# Fitting a helical minibinder to a CheW-like domain

This site on a CheW-like domain-containing protein from Dermacoccus posed a mixed chemical problem. A binder had to cover nonpolar side chains on helices and strands while also accommodating small loop residues and several acidic groups.

Target sequence: MNTAFAVLPGMTIDELPSGILDATTDYVTGEEAISNALPAGYVGAFTARTNDERDAVVLVGYELMLQPDLIPDIADEAVTAVFAGGSKTWLLIIDAGESSRMLSLDDAQITAEDGEPVEGEPTSVIDGDPEKTLKKAVGDLTGVSLDAVIADKGLLVIVED

Starting binder, 63 residues: MEEIRRLIEAWRRSGDDRNLERAYELLRDAFLEAFDNGDEEEVEEVADLYREYMVAWFRMRRR

Predicted structure:
């Protein structure tokens, strides 16, 4: 899978910054949003609820991989998971206001880390399965199931650049 | 690809963010080209640089 998910706690789709992330009237499934058939310049936006009882938006698509500044420019809190599995690259980025954390995984181990450790982050690659490891970490950190997002329906959003 | 790695290394030595900004531009173009071509070997090469870039970008952003 070659895509990314960004969980934005405390945000609703209506709060996405117009002129940066412009929601359309078209729907997209999570399955479509994670596929390479989703064109550049688009993401899917999905509604979720966090384990600390906040509304959240989940942005989905490989455009998030191509624009690393997009998420930190629009949100103070975010958990971003990058799935570049065709290249054995998996990233977890945790933004918590003034602090942030990054982990890089391959198919065997955590290969790099930066920032201060966060409760709920992975300490190893589970069963040699970095996708499973990232999905579990997002669930532990936010309460959001990425598998539920993949099965869900959301809005097609234009990423203005 | 060697240009992208050279720019990341130049950023590490100098702290001049213009090197990393240029690396990003080249990497984004390479990544889009690799996806369009559907060439798994090309994607793997770009992705190794993507990982190196993202680590550098994170450190730059966190300063």
């Amino acid at each position: 899978m070659n895509t990314a998910f960004a969980v934005l706690p405390g945000m609703t789709i209506d709060e996405l910054p117009s002129g940066i992330l412009d929601a359309t009237t078209d729907y997209v499934t999570g399955e479509e949003a994670i596929s390479n058939a989703l064109p550049a310049g688009y993401v899917g936006a999905f509604t979720a609820r966090t384990n600390d009882e906040r509304d959240a938006v989940v942005l989905v698509g490989y455009e998030l991989m191509l624009q690393p500044d997009l998420i930190p420019d629009i949100a103070d809190e975010a958990v971003t998971a990058v799935f570049a599995g065709g290249s054995k690259t998996w990233l977890l980025i945790i933004d918590a206001g003034e602090s942030s954390r990054m982990l890089s995984l391959d198919d065997a181990q955590i290969t790099a880390e930066d920032g201060e450790p966060v409760e709920g982050e992975p300490t190893s690659v589970i069963d040699g399965d970095p996708e499973k490891t990232l999905k579990k970490a997002v669930g532990d950190l936010t309460g959001v199931s990425l598998d539920a997002v993949i099965a869900d329906k959301g809005l097609l959003v234009i990423v203005e650049d | 690809m060697e240009e992208i790695r050279r720019l990341i290394e130049a950023w590490r030595r100098s702290g001049d963010d213009r090197n990393l900004e240029r690396a990003y531009e080249l990497l984004r173009d390479a990544f889009l080209e690799a996806f369009d071509n559907g060439d798994e070997e090309e994607v793997e090469e770009v992705a190794d640089l993507y990982r190196e870039y993202m680590v550098a970008w994170f450190r730059m952003r966190r300063r």

Each variant carried one binder substitution and was compared with the working design, meaning the best design up to that point. All structures and effects on binding came from computation rather than experiment.

## 1. Phe58Leu

Phe58, on binder helix 3, rested against target Ile93, Ser100, Arg101, Met102 and Asp114. The leucine variant underperformed in silico. It could not be placed reliably on the target, but the smaller side chain probably covered this broad patch less well.

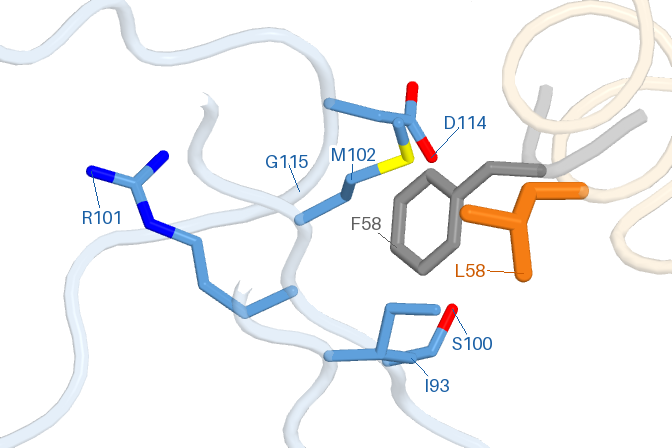
Phe58Leu, with the old side chain gray, the new one orange, and target residues including Ile93, Met102 and Asp114 blue. Here and below, any dashes link polar atoms that lie close in one sampled model; the description keeps to bonds found in a majority of the models.

## 2. Arg59Trp

The binder's neighboring Arg59 formed a salt bridge with target Asp114. With tryptophan there, the design underperformed in silico. The indole only grazed Asp114, and binder Arg61 traded its bridges to target Asp69 and Asp73 for links to Asp95 and Ser100. A bulky, neutral ring may have suited this acidic edge poorly.

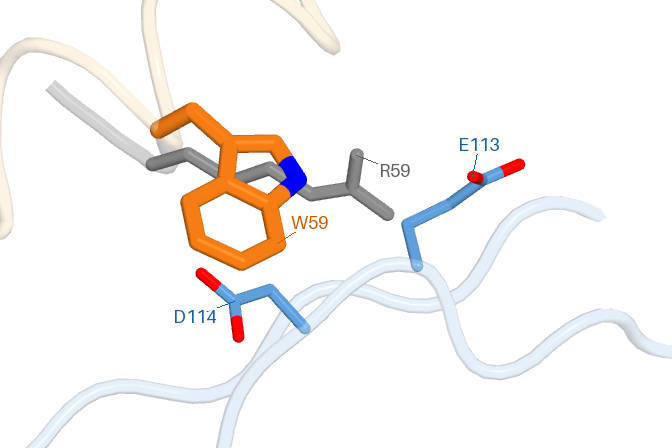
Arg59Trp beside target Glu113 and Asp114.

## 3. Tyr53Ile

Binder Tyr53, also on helix 3, made glancing contact with target Pro68. Isoleucine performed about as well in silico, so tyrosine stayed. The new residue had no steady target partner, suggesting that the ring was dispensable here.

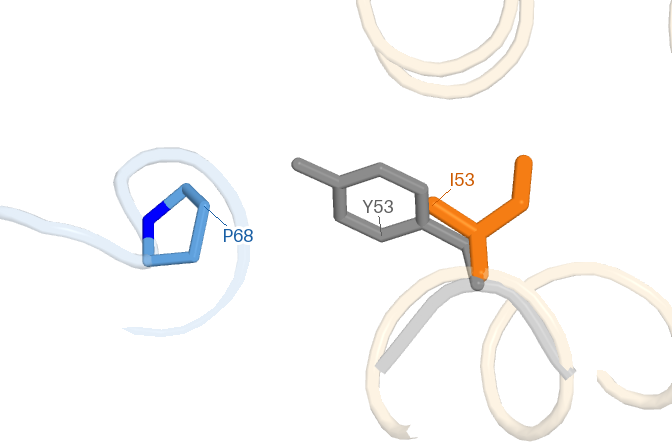
Tyr53Ile near target Pro68.

## 4. Glu44Asp

Earlier in helix 3, binder Glu44 brushed the target loop at Gly86 and Ser87. Shortening it made no appreciable difference in silico. Aspartate kept the charge but lost the loop contact, which had probably contributed little.

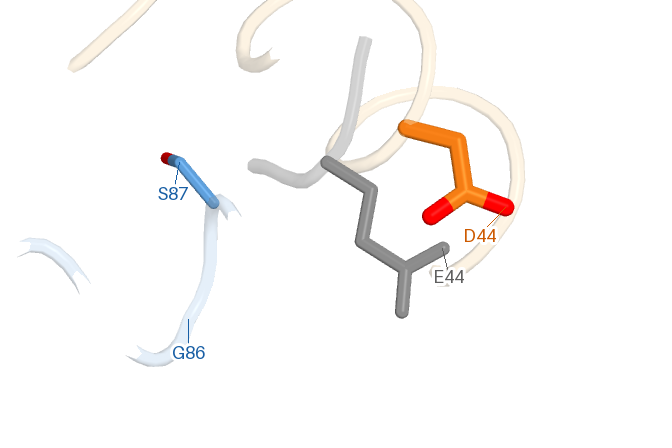
Glu44Asp near target Gly86 and Ser87.

## 5. Arg62Asn

Near the binder's C terminus, Arg62 paired with target Asp114 and lay against Gly115. This variant roughly matched the working design in silico. Asparagine gave up both contacts and only skimmed target Ser100. The salt bridge may have been worth little, as is common where water competes for the charges.

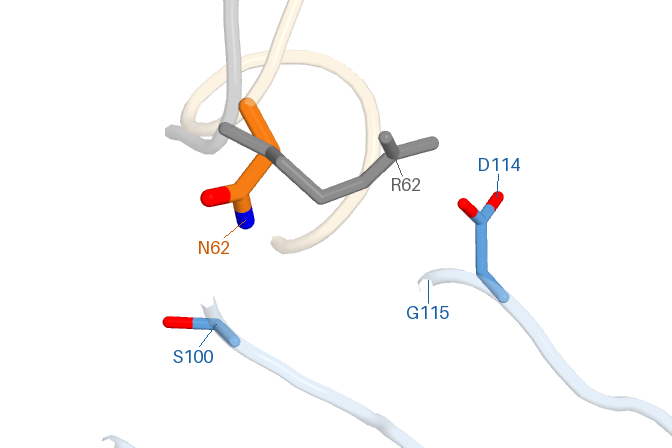
Arg62Asn with target Ser100, Asp114 and Gly115.

## 6. Tyr53Asp

Aspartate replaced binder Tyr53, the ring lightly touching target Pro68. The result underperformed by a wide margin in silico, and no reliable binding geometry emerged. Since isoleucine had been tolerated, likely causes were a charge beside the nonpolar interface and aspartate's weak tendency to form helices.

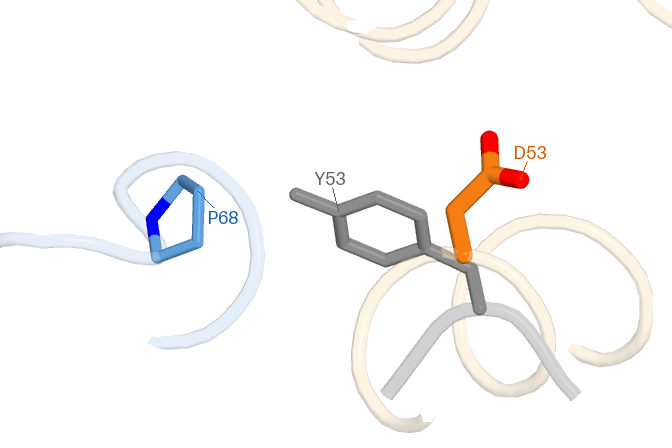
Tyr53Asp near target Pro68.

## 7. Val43Glu

Val43, on binder helix 3, only just reached target Ser87. In silico, glutamate came out about even. It grazed target Asn2 instead, while binder Phe31 picked up target Tyr62. This peripheral position presumably let the charge stay in water.

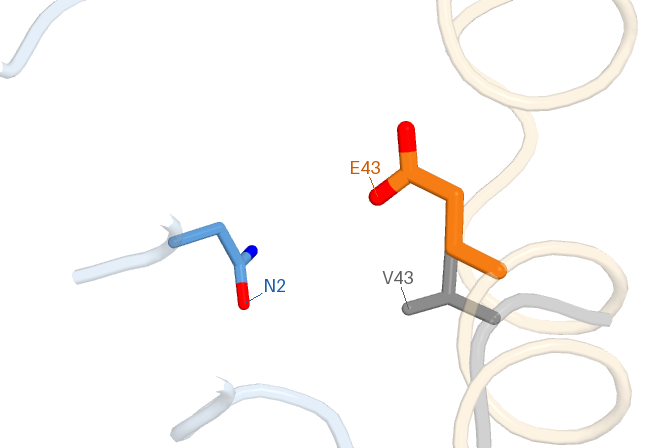
Val43Glu near target Asn2.

## 8. Arg62Gln

Glutamine replaced binder Arg62, the partner of target Asp114 and Gly115. Performance in silico was essentially unchanged. Like asparagine, glutamine made only faint contact with target Ser100, so a longer neutral amide apparently offered nothing extra.

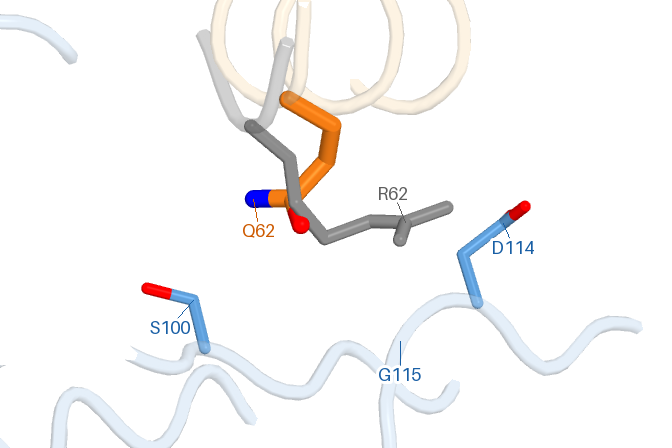
Arg62Gln with target Ser100, Asp114 and Gly115.

## 9. Arg62Glu

This substitution reversed the charge that binder Arg62 presented to target Asp114. The variant stayed level with the working design in silico. Glutamate brushed target Ser100, binder Arg59 lost its bridge to target Asp114, and binder Arg61 switched partners as in Arg59Trp. Those shared changes were tolerated here, so they alone did not explain the tryptophan result.

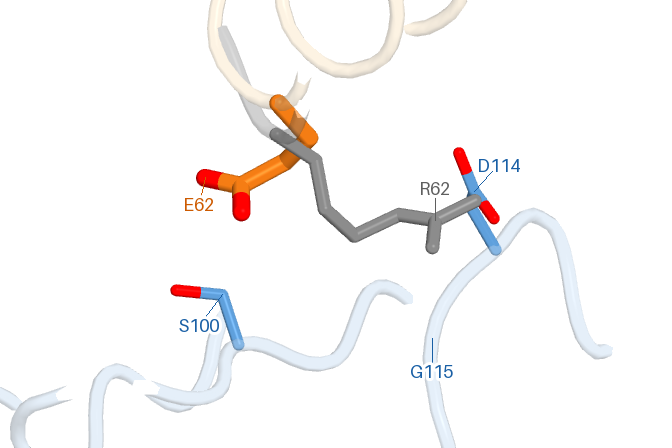
Arg62Glu with target Ser100, Asp114 and Gly115.

## 10. Met54Phe

Met54, midway along binder helix 3, nestled against target Pro68 and Leu91. Phenylalanine underperformed it in silico. No dependable pose was available to inspect, but a rigid ring may have been hard to fit where a flexible chain had sat.

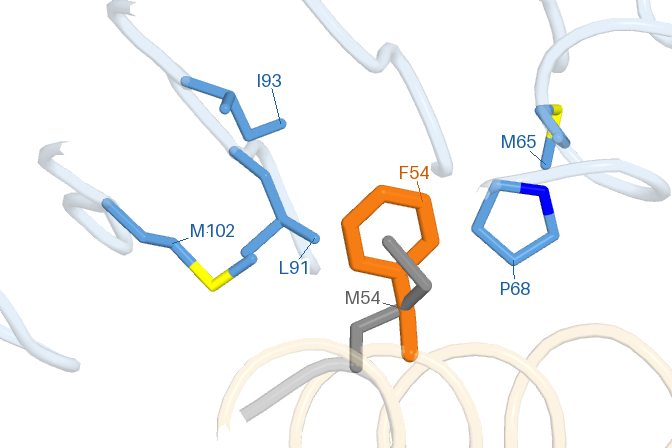
Met54Phe among target Met65, Pro68, Leu91, Ile93 and Met102.

## 11. Met1Leu

The binder's N-terminal Met1 had no lasting contact with the target. Changing it to leucine left performance about the same in silico. Leucine found no partner either, as expected away from the interface.

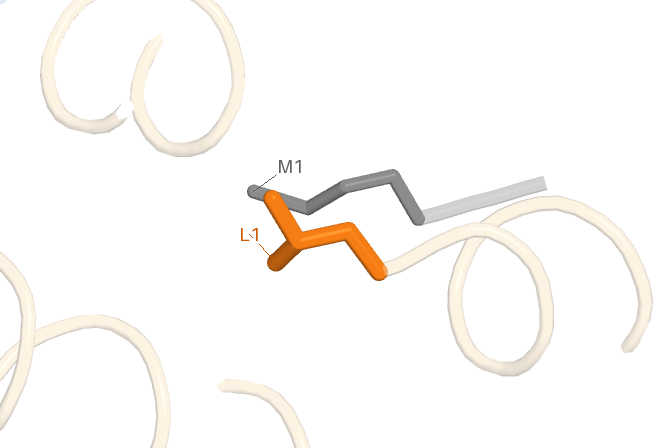
Met1Leu, with no target residue close enough to be drawn.

## 12. Met54Leu

Leucine took the place of binder Met54, which touched target Pro68 and Leu91. In silico, the variant underperformed the working design, and its placement was uncertain. Leucine is nonpolar and similar in size to methionine, so its branching or shorter reach was the likely problem.

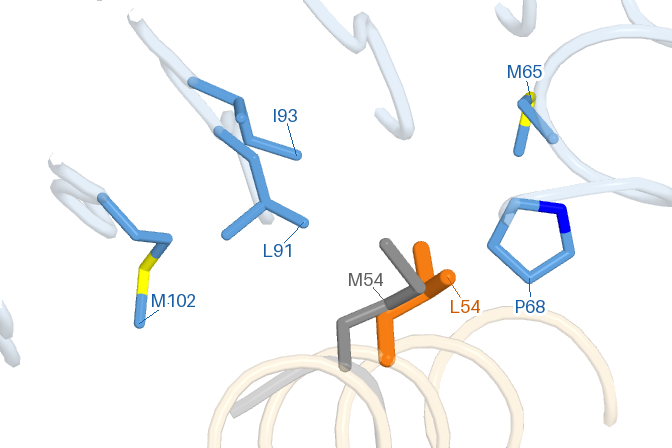
Met54Leu among target Met65, Pro68, Leu91, Ile93 and Met102.

## 13. Met54Gly

Glycine removed the side chain that binder Met54 laid against target Pro68 and Leu91. This variant underperformed severely in silico and gave no trustworthy pose. It probably lost both packing and helix stability. Together, the substitutions here suggested a need for a long, unbranched, nonpolar chain.

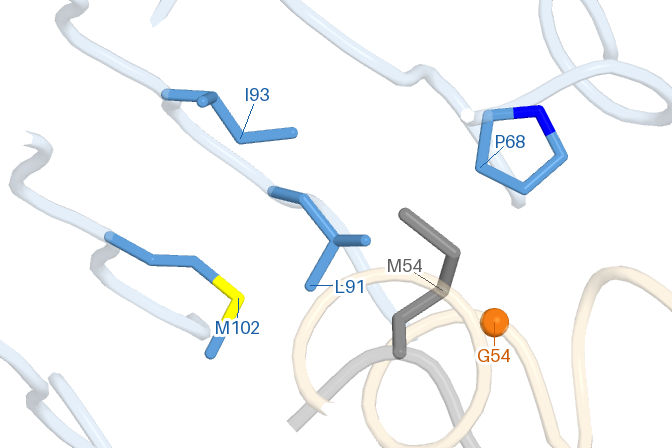
Met54Gly with target Pro68, Leu91, Ile93 and Met102.

## 14. Tyr24Phe

On binder helix 2, Tyr24 leaned on target Leu66 and Pro68 and hydrogen-bonded to the Leu66 backbone. The phenylalanine variant outperformed the starting sequence in silico and replaced it as the working design.

The ring kept both packing partners without the hydrogen bond, and binder Arg28 gained contact with target Leu66. That contact had also appeared in variants that brought no benefit. More plausibly, the hydroxyl's hydrogen bond had not repaid the cost of removing it from water.

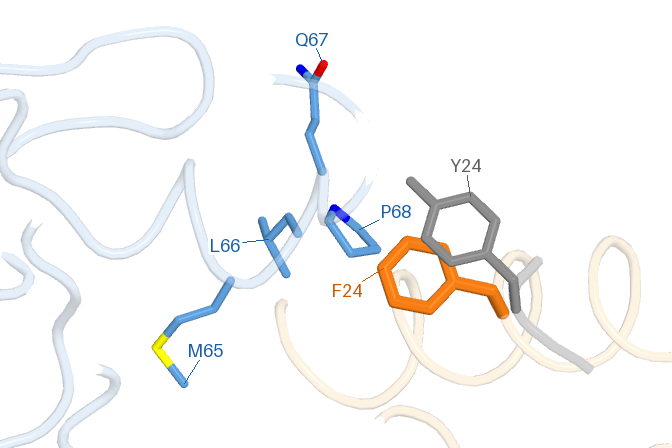
Tyr24Phe beside target Met65, Leu66, Gln67 and Pro68.

## 15. Ala47Leu

Ala47, on binder helix 3, touched only target Ser87. Leucine outperformed it by a large margin in silico and was carried forward with Phe24. The longer side chain reached target Asn2, Ala84 and Gly86 as well as Ser87, and binder Phe31 gained target Tyr62. Leucine probably filled space that a methyl group had left open, while remaining well suited to a helix.

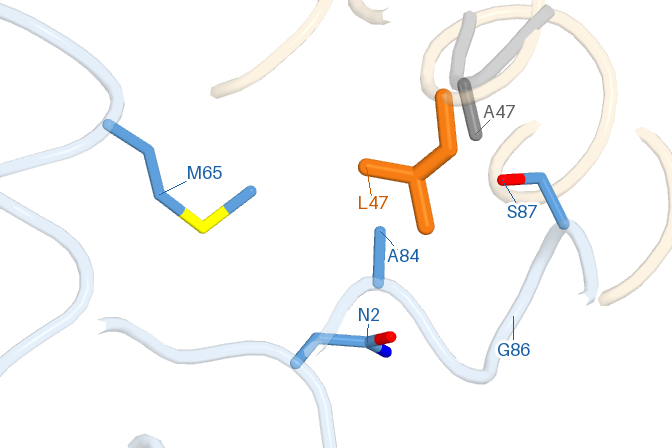
Ala47Leu among target Asn2, Met65, Ala84, Gly86 and Ser87.

## 16. Phe31Ile

Phe31, on binder helix 2, now lay against target Tyr62, Met65 and Leu66. With isoleucine, the variant outperformed the working design in silico, and this substitution was kept too. Only the contact with target Leu66 remained, so the contacts did not explain the gain. A smaller nonpolar group may have let the surrounding side chains settle more comfortably.

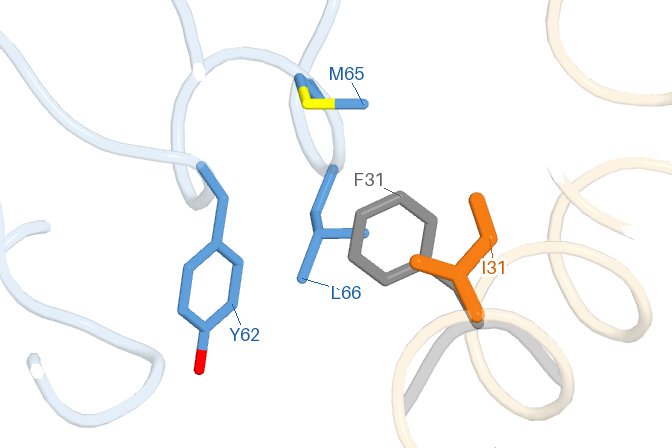
Phe31Ile beside target Tyr62, Met65 and Leu66.

## 17. Val43Gly

In the updated design, binder Val43 lightly touched target Asn2 and Gly86. Glycine underperformed in silico and held no steady target contact. Because glutamate had been tolerated here, albeit in an earlier background, a more flexible helix seemed a likelier cause than any specific need for valine.

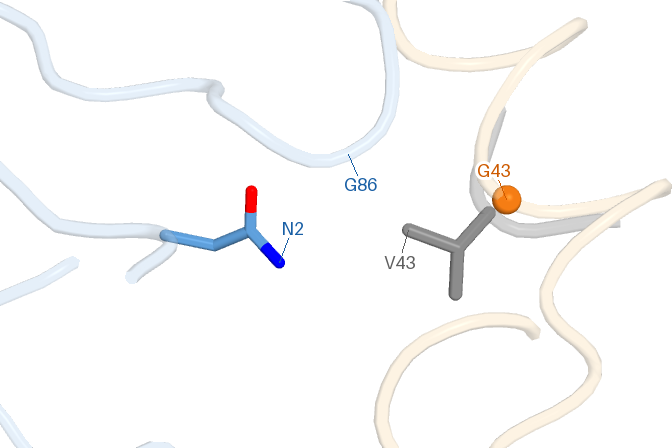
Val43Gly near target Asn2 and Gly86.

## 18. Phe58Ala

Binder Phe58 still spanned target Ile93, Ser100, Arg101, Met102 and Asp114. Trimming it to alanine gave a variant that underperformed in silico. Of those partners, only Met102 and Asp114 remained. Binder Met54 and Trp57 gained contact with target Met102, but apparently could not make up for the ring.

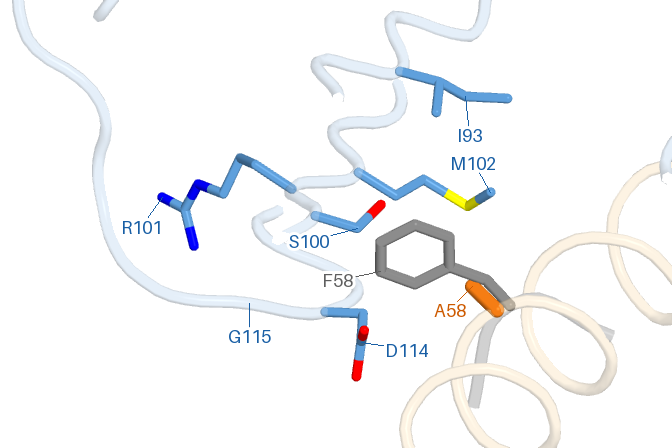
Phe58Ala with target Ile93, Ser100, Arg101, Met102 and Asp114.

## 19. Phe35Met

Phe35, on binder helix 2, sat against target Asn2, Asn36 and Tyr62. The methionine variant underperformed heavily in silico. Methionine retained only target Tyr62, while binder Leu47 lost target Gly86 and binder Arg59 lost a salt bridge to target Glu113. The broad, rigid ring probably both covered this patch and helped seat the binder.

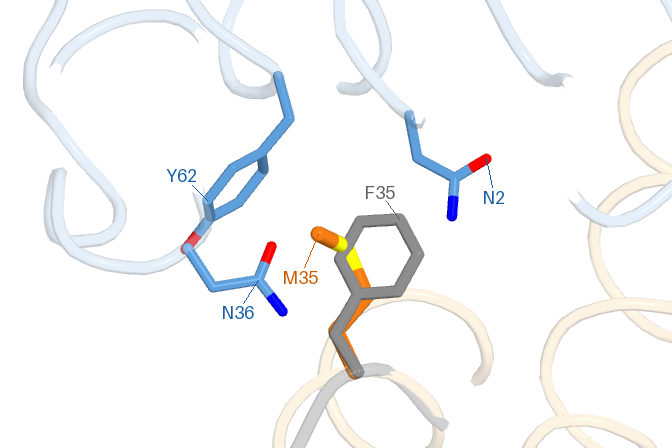
Phe35Met beside target Asn2, Asn36 and Tyr62.

## What the target wanted from a binder

The best design overall combined Tyr24Phe, Ala47Leu and Phe31Ile. It far outperformed the start in silico, and its interface was predicted with confidence.

Final sequence: MEEIRRLIEAWRRSGDDRNLERAFELLRDAILEAFDNGDEEEVEEVLDLYREYMVAWFRMRRR

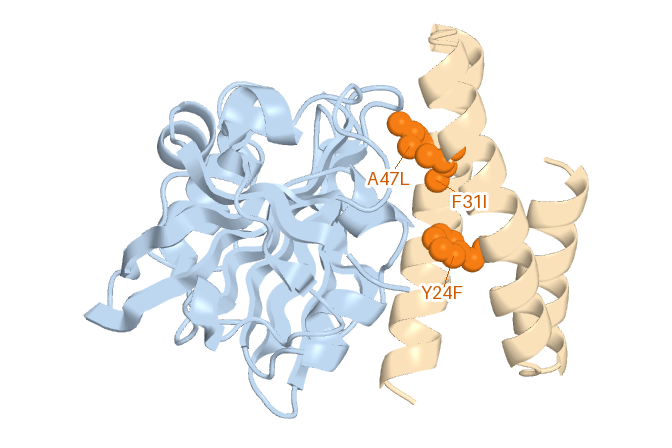
The final complex, with the target pale blue, the binder pale orange and the side chains that differ from the start as orange spheres.

The predictions favored a closely fitted nonpolar face across binder helices 2 and 3. On helix 2, that meant phenylalanine at 24 against target Leu66 and Pro68, compact isoleucine at 31, and an aromatic ring at 35 against target Asn2, Asn36 and Tyr62. On helix 3, they favored leucine at 47 reaching target Ala84 and Gly86, flexible methionine at 54 against target Pro68 and Leu91, and phenylalanine at 58 over the strands bearing target Ile93 and Met102.

Binder Tyr50 and Trp57 supplied modelled hydrogen bonds, and binder Arg61 paired with target Asp69 and Asp73, but none of these positions was varied. Near target Glu113 and Asp114, arginine was preferred to tryptophan at binder position 59, whereas 62 accepted neutral amides or even an acid.

The predictions disfavored shrinking the binder's rings at 35 and 58, a branched or aromatic side chain at 54, aspartate at 53, and glycine at 43 or 54. Overall, they rewarded nonpolar side chains of suitable shape on well-formed helices more consistently than any single hydrogen bond or salt bridge.